The target was the PI3K-RBD domain of human phosphatidylinositol 4,5-bisphosphate 3-kinase catalytic subunit alpha isoform: KGQIIVVIWVIVSPNNDKQKYTLKINHDCVPEQVIAEAIRKKTRSMLLSSEQLKLCVLEYQGKYILKVCGCDEYFLEKYPLSQYKYIRSCIMLGRMPNLMLMA

The starting antibody Fv, with heavy (H:) and light (L:) chains each numbered sequentially, was: VH: QVQLVQSGAEVKKPGSSVKVSCKASGYTFTDSLINWVRQAPGQGLEYLGIIRVDDDNINYNEKFKGRVTITADKSTSTAYMELSSLRSEDTAVYYCARSASTLTDEDEYKYVWGQGTMVTVSS VL: DVVMTQSPLSLPVTLGQPASISCRSSQSLRFFTLITSLYWFQQRPGQSPRRLIYQASTRDSGVPDRFSGSGSGTDFTLKISRVEAEDVGVYYCMQDRHHPHTFGQGTKLEIK

Here is the predicted structure of the unmutated complex.
């Protein structure tokens, strides 16, 4: 089916606590689309209109990139997730990728 | 064409309940935030609450202390607002208003108001 | 609750002249960096409200360009560059940054 489960970690002020969001997404998604889905899930409780959600997604896409948790590997390019070594390795080993939103 | 059609005017006695309906057409109903707002005669607008139809996530104005119940029926594309323990101060026109709740390609973002439902509370 | 304070509450205007309505919120309406959760509604006599402006300054579809919104944070303004007879009604600012959503008291625009 081409879908994978990805865990996205976000730092939450003021305590610098980490919140995680588990996404089921197509492995052909690009990092910007992954960020959009994470933000959609993060803001679910806020009852945002489509107009507000669109702006929020654009803000995060413009300010943040995805980083592999625990190492200095960043998803700077606009490749499908399946083209990143980390993602392929997780798929091969049956593990869920863990990524962090970084400024 | 996006429309919200509300149920007709009601006259109620203090202590009773009223349930106002708001039937949507012209949009995918589950792609909706339905707001409920009232306006007492000669007065301004007052927010009652909001429902996201997709998952029934609701936020109420605490001023009404649990007297307001907002629901949605996906099979009939109709939202409802019920106000219980009515008082004369609840006499108002009650409106529903819709905005989109998802990222879609079209201009489903339109903000649309129902025609209003007059509720009169008197002995 | 966030208090939305409009001024003036009554605004008599000569046809063809500009009009300006102020709205001040008791708390910032900025949400994230890009969102300003401030709206303007128009209610003509005997009608349901109609949204004019969202995101503080973006006109809704079908709203004439003589209407403009501005402001940020807590201070907002609705301007009508040339008032027409059809503009008679009550104007409300509204915020949805904080729950419950709240409206200003309304500004009644009349032709004098």
């Amino acid at each position: 089916k081409g879908q994978i489960i990805v865990v996205i970690w976000v730092i939450v002020s003021p305590n610098n606590d980490k919140q995680k969001y588990t996404l089921k997404i197509n492995h052909d998604c690009v990092p910007e689309q992954v960020i959009a889905e994470a933000i959609r899930k993060k803001t679910r409780s806020m009852l945002l209109s489509s107009e507000q959600l669109k702006l929020c997604v654009l803000e995060y896409q413009g300010k943040y990139i995805l980083k592999v948790c625990g190492c200095d590997e960043y998803f700077l390019e606009k490749y499908p997730l399946s083209q990143y070594k980390y993602i392929r390795s997780c798929i091969m080993l049956g593990r869920m990728p863990n990524l962090m939103l970084m400024a | 064409q996006v429309q919200l059609v509300q149920s007709g005017a009601e006259v109620k006695k203090p202590g009773s309940s009223v349930k106002v309906s708001c039937k949507a057409s012209g949009y995918t109903f589950t792609d909706s935030l339905i707001n409920w707002v009232r306006q007492a005669p000669g007065q301004g607008l007052e927010y009652l609450g909001i429902i996201r139809v997709d998952d029934d996530n609701i936020n109420y104005n605490e001023k009404f202390k649990g007297r307001v119940t907002i629901t949605a029926d996906k099979s009939t594309s109709t939202a409802y607002m019920e106000l219980s323990s009515l008082r004369s101060e609840d006499t108002a026109v009650y409106y529903c208003a819709r905005s989109a709740s998802t990222l879609t390609d079209e201009d489903e973002y339109k903000y649309v108001w129902g025609q209003g439902t007059m509720v009169t509370v008197s002995s | 609750d966030v208090v939305m304070t409009q001024s003036p509450l009554s605004l008599p205007v000569t046809l063809g002249q500009p009009a300006s309505i102020s709205c001040r919120s008791s708390q910032s309406l900025r949400f994230f960096t890009l969102i300003t959760s401030l709206y303007w509604f128009q209610q003509r006599p005997g009608q349901s409200p109609r949204r004019l402006i969202y995101q503080a300054s973006t006109r809704d579809s079908g709203v004439p360009d003589r209407f403009s919104g501005s402001g940020s944070g807590t201070d907002f303004t609705l301007k009508i560059s040339r008032v027409e007879a059809e503009d008679v009604g009550v104007y409300y600012c509204m915020q949805d940054r904080h729950h419950p959503h709240t409206f200003g008291q309304g500004t009644k625009l009349e032709i004098k």

All structures and binding effects here are model predictions, not experimental findings.

Once H:N57Y and H:D105S were made, the binder was predicted to bind more tightly. In CDR-H2, H:Asn57 had rested against target Leu47, and the larger tyrosine reached Ser45 as well (unprefixed residues are the target's). H:Ser105 in CDR-H3 only grazed Lys54. The ring's wider coverage may have helped, but neither edit was tested alone. This variant became the baseline.

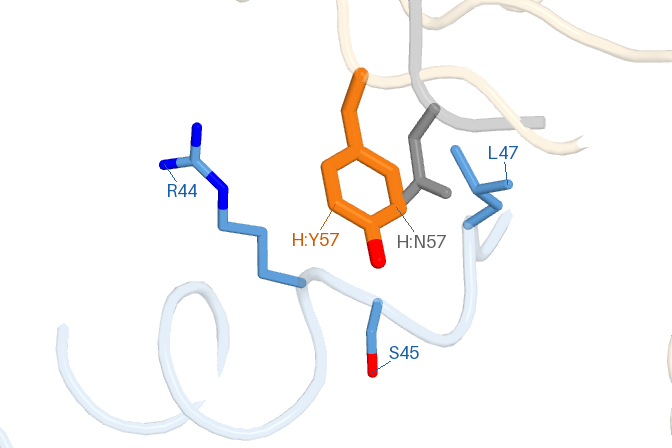
H:N57Y beside Ser45 and Leu47, with the old side chain gray, the new one orange and target residues blue. Only one of the repeated predictions is pictured each time, with dashes for its possible hydrogen bonds; the description keeps to bonds found in a majority of the models.

Consider L:F32Y. Relative to the baseline, predicted affinity was neither raised nor lowered. This CDR-L1 ring stayed against Cys56 and Tyr60 but exchanged contacts with Thr43 and Met46 for a hydrogen bond to Lys42, apparently an even trade. The edit was not kept.

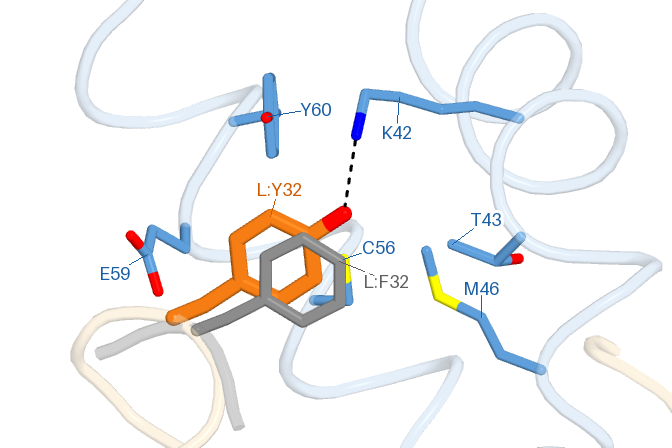
L:F32Y among Lys42, Met46, Cys56 and Tyr60.

Here's what H:L103P and L:F31L did: they left predicted affinity about the same. Proline in CDR-H3 kept leucine's contact with Leu53, gave up Lys54 and Val57, and reached Arg40. In CDR-L1, the smaller L:Leu31 merely brushed Met46 and Leu48, where phenylalanine had packed. A regained salt bridge from H:Asp54 to Arg44 may have compensated. The baseline stood.

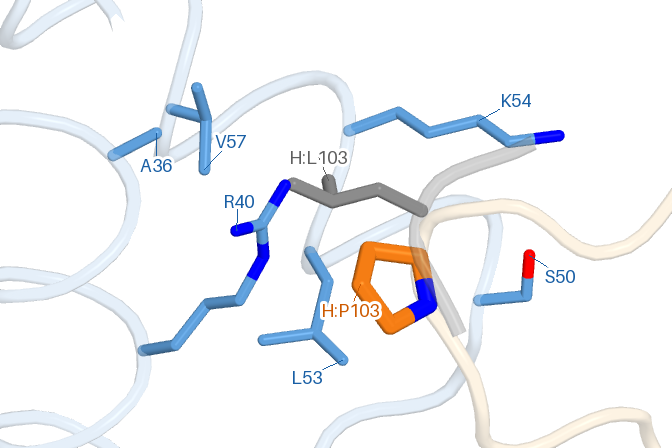
H:L103P near Arg40, Leu53, Lys54 and Val57.

With H:T104Y in place, the binder was expected to bind as before. Threonine at this CDR-H3 position had no stable partner, whereas tyrosine lay against Glu37 and hydrogen-bonded to it. Such a bond may only repay the cost of displacing water. Threonine was retained.

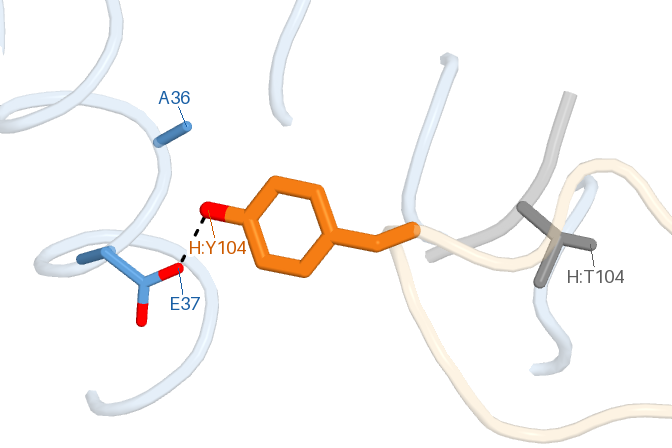
H:T104Y near Ala36 and Glu37, with the old binder laid onto the new pose.

Consider H:Y57K, H:Y109W and L:F32T. Computed affinity stayed level with the baseline, and none was kept. H:Lys57 still covered Ser45 and Leu47, and tryptophan gave a CDR-H3 position that was unengaged in the baseline contacts with Ser50, Glu51 and Lys54. L:Thr32 surrendered the ring's packing for a hydrogen bond to Glu59, so gains and losses may have cancelled.

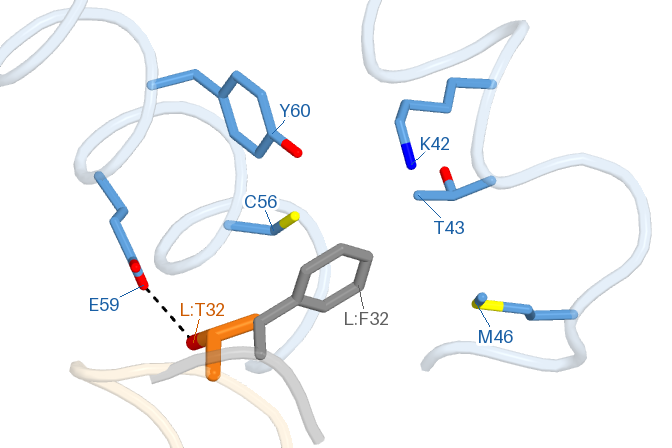
L:F32T among Met46, Cys56, Glu59 and Tyr60.

Here's what H:Y57W did: it kept predicted affinity essentially unchanged. Tryptophan added Arg44 to the Ser45 and Leu47 contacts, while the salt bridge from framework L:Arg51 to Glu51 disappeared. The bigger ring offered no evident advantage, and tyrosine stayed.

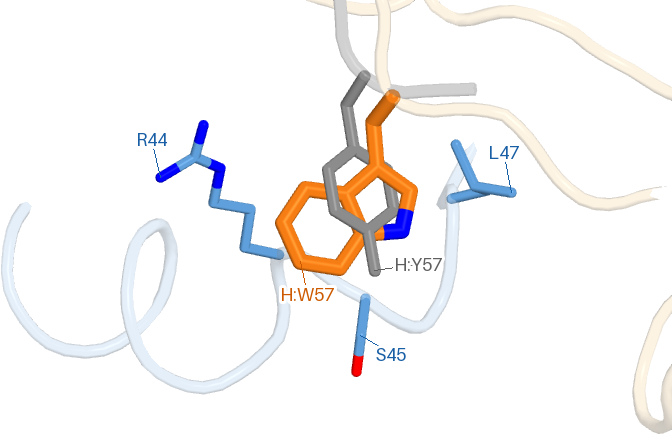
H:Y57W beside Arg44, Ser45 and Leu47.

Once L:F31L, L:F32Y and L:D96N were combined, modelled binding was slightly tighter, and all three entered the baseline. L:Leu31 lay against Met46 and Leu48, and L:Tyr32 again bonded to Lys42. In CDR-L3, L:Asn96 preserved aspartate's hydrogen bond to Gln52 without its charge. Glu51 gained a hydrogen bond from L:Tyr39 and lost its bridge to L:Arg51. Removing a negative charge near that glutamate might have helped, but no variant isolated L:D96N.

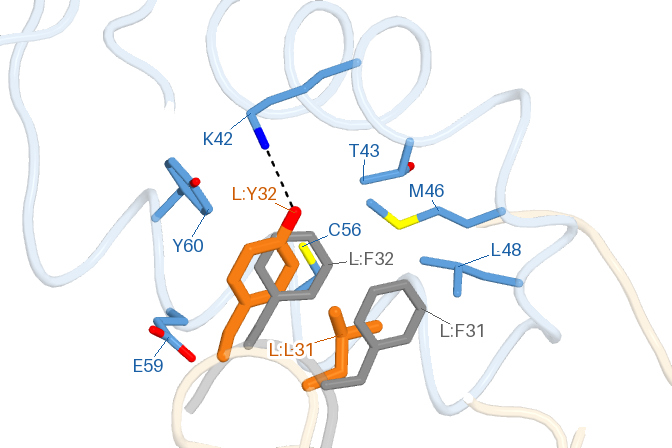
L:F32Y and L:F31L near Lys42, Met46, Leu48 and Tyr60.

Consider H:D31T, L:S37N and L:Q55M. Predicted affinity matched the baseline, which was retained. L:Asn37 in CDR-L1 kept serine's bond to Gln52 and added packing, while L:Met55 in CDR-L2 touched Glu51 as well as Leu55. The CDR-H1 edit removed only a faint contact with Ser50. Lys54 lost its bonds to H:Ser105 and H:Glu108, possibly offsetting the extra packing.

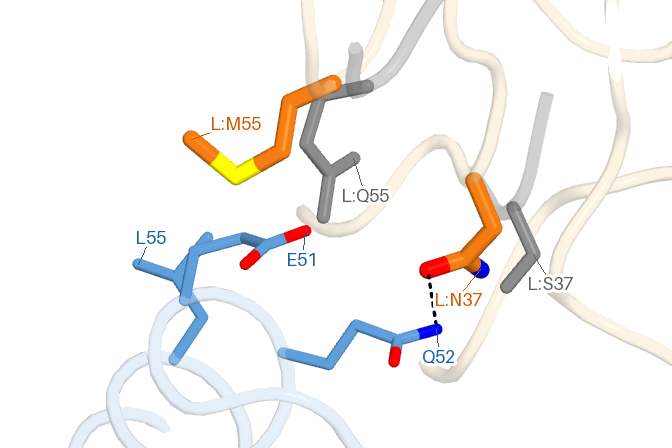
L:Q55M and L:S37N beside Glu51, Gln52 and Leu55.

Here's what H:S99A and L:Y32F did: they made no clear difference to computed affinity. Alanine in CDR-H3 skimmed Ser49 just as serine had. Phenylalanine recovered Thr43 and Met46 at the cost of the Lys42 bond, again suggesting that either ring suited the site. Neither edit was carried forward.

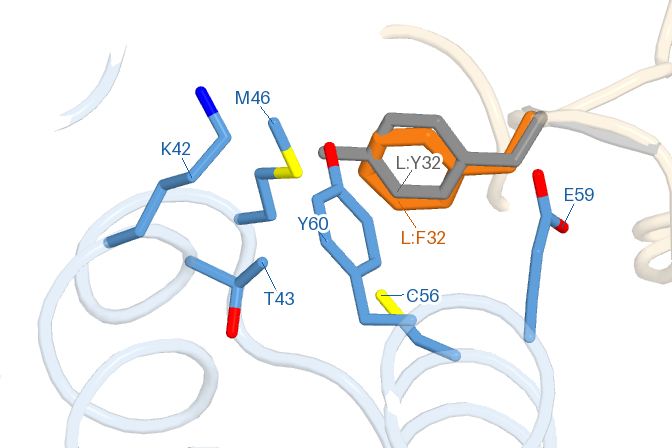
L:Y32F among Lys42, Thr43, Met46 and Tyr60.

With H:R52D and H:D55Y in CDR-H2, the binder was predicted to bind more loosely. Despite their like charges, H:Arg52 had lain against Arg44 and bonded to its backbone, while also contacting Leu47. The short aspartate scarcely reached either. H:Tyr55 replaced a salt bridge to Arg44 with packing alone. Lost reach, lost charge pairing or both could explain the drop, and the pair was discarded.

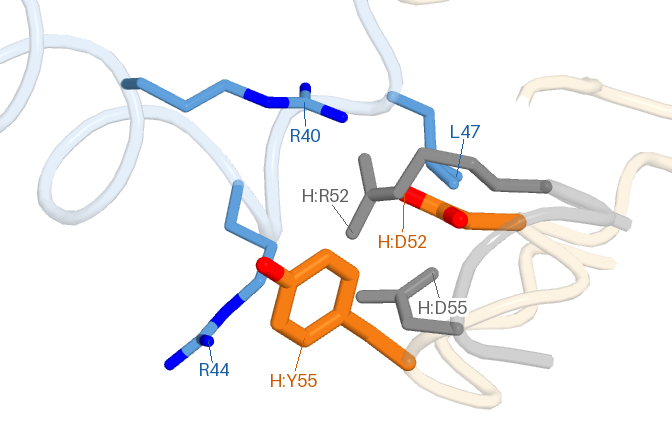
H:R52D and H:D55Y near Arg40, Arg44 and Leu47.

Consider L:Y54N and L:H99L. Expected affinity was neither higher nor lower, so the baseline held. Framework L:Tyr54 had leaned on Glu51, which asparagine hardly reached. In CDR-L3, histidine's packing against Leu47 gave way to glancing contacts with Ser45 and Leu47. New interactions elsewhere, including the L:Arg51 bridge to Glu51, may have balanced these losses.

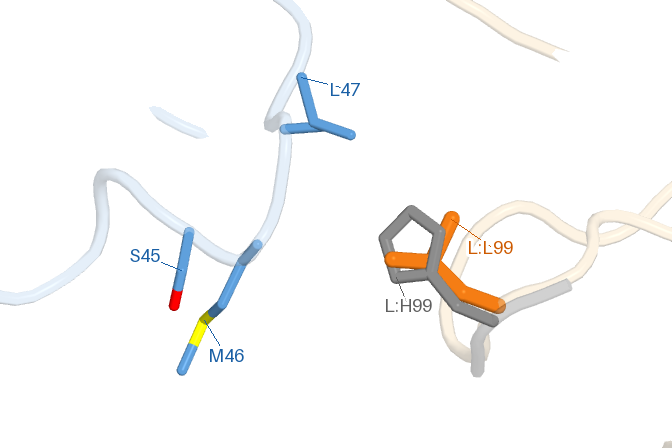
L:H99L beside Ser45, Met46 and Leu47.

Here's what H:Y57K and L:T33E did: they left modelled affinity about where it was. H:Lys57 contacted Leu47 but not Ser45. In CDR-L1, L:Glu33 kept its backbone bond to Glu59 and formed a salt bridge with Lys63, but lost threonine's side-chain bond and placed a negative charge beside Glu59. Attraction and repulsion plausibly cancelled, and both edits were dropped.

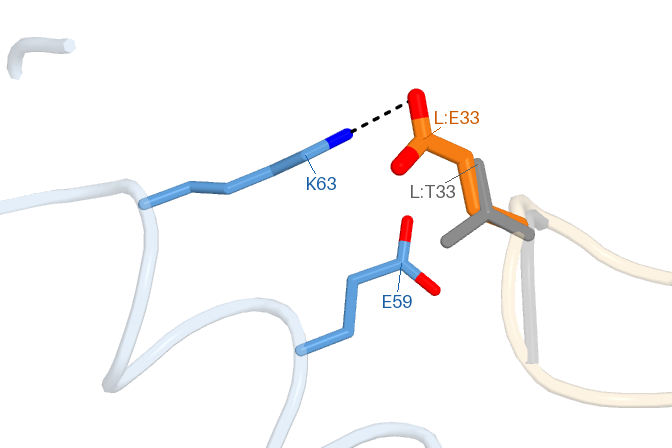
L:T33E with Glu59 and Lys63.

Once H:L103F and L:Y39N were introduced, predicted binding was weaker. H:Phe103 retained Leu53, Lys54 and Val57 but lost Arg40, and the backbone of H:Ala100, H:Ser101 and H:Thr102 lost hydrogen bonds to Ser50. In CDR-L1, the shorter L:Asn39 made neither of tyrosine's bonds to Glu51 and Gln52. Either a disturbed CDR-H3 or the missing tyrosine could have been responsible. The baseline was unchanged.

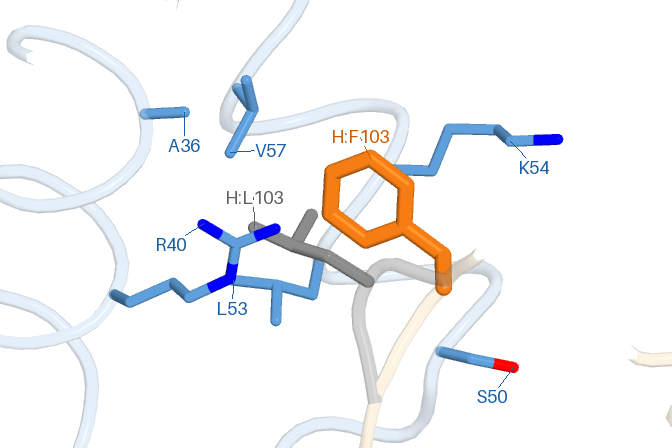
H:L103F among Arg40, Ser50, Leu53, Lys54 and Val57.

Consider H:R52W, H:E108S and L:T33N. Predicted affinity fell far below the baseline, and the variant was set aside. Previously, H:Arg52 had bonded to the Arg44 backbone, H:Glu108 in CDR-H3 had paired with Lys54, and L:Thr33 had bonded to Glu59. The edited binder could not be placed reliably on the target, so no new contacts could explain the loss. Altering three polar anchors together may have been too disruptive.

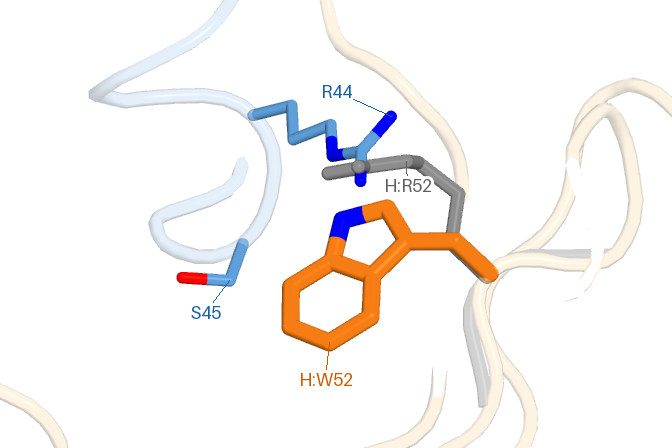
H:R52W near Arg44 and Ser45, with the old binder laid onto the new pose.

Here's what L:H99L did alone: it raised predicted affinity slightly, and it was kept. Histidine had contacted Leu47, whereas leucine lay against both Met46 and Leu47, a plausible hydrophobic match. L:Tyr39 also gained a bond to Ser49, and the L:Asn96 backbone one to Gln52. The earlier pairing with L:Y54N may have masked this small benefit.

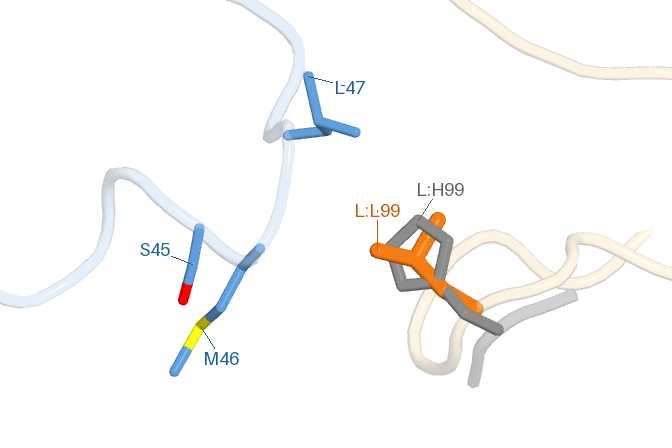
L:H99L with Ser45, Met46 and Leu47.

The best design carried H:N57Y, H:D105S, L:F31L, L:F32Y, L:D96N and L:H99L. It had a confidently modelled interface and was predicted to bind far better than the start: VH: QVQLVQSGAEVKKPGSSVKVSCKASGYTFTDSLINWVRQAPGQGLEYLGIIRVDDDYINYNEKFKGRVTITADKSTSTAYMELSSLRSEDTAVYYCARSASTLTSEDEYKYVWGQGTMVTVSS VL: DVVMTQSPLSLPVTLGQPASISCRSSQSLRLYTLITSLYWFQQRPGQSPRRLIYQASTRDSGVPDRFSGSGSGTDFTLKISRVEAEDVGVYYCMQNRHLPHTFGQGTKLEIK

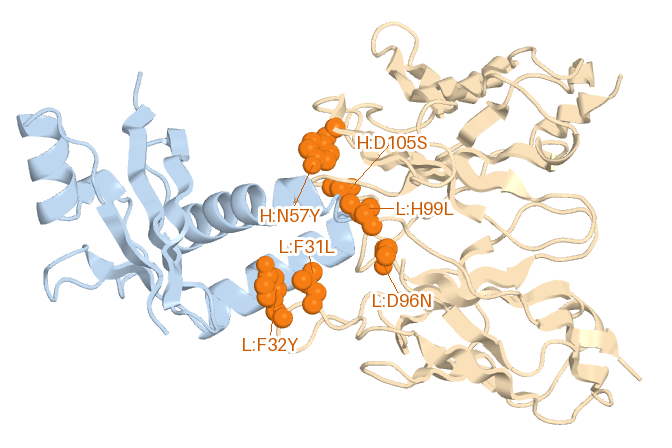
The final complex, with the target pale blue, the binder pale orange and side chains differing from the start as orange spheres.

Overall, the predictions favored hydrophobic or aromatic cover over the stretch from Ser45 to Leu48, supplied by H:Leu33, H:Tyr57, L:Leu31 and L:Leu99. H:Leu103 covered Leu53 and Val57, and either tyrosine or phenylalanine served at L:32 against Cys56 and Tyr60. The favored polar contacts were the long H:Arg52 and acidic H:Asp55 at Arg44, the CDR-H3 backbone at Ser50, and acidic H:Glu108 at Lys54. Neutral hydrogen-bonding side chains completed the set: L:Tyr39 at Glu51, L:Ser37 and L:Asn96 at Gln52, and L:Thr33 at Glu59.

The changes to avoid were those that replaced H:Arg52 along with other polar anchors, or shortened L:Tyr39 while enlarging H:Leu103, although individual blame remained unresolved. A larger ring at H:57 or an added hydrogen bond to Glu37 or Lys42 brought no predicted gain by itself.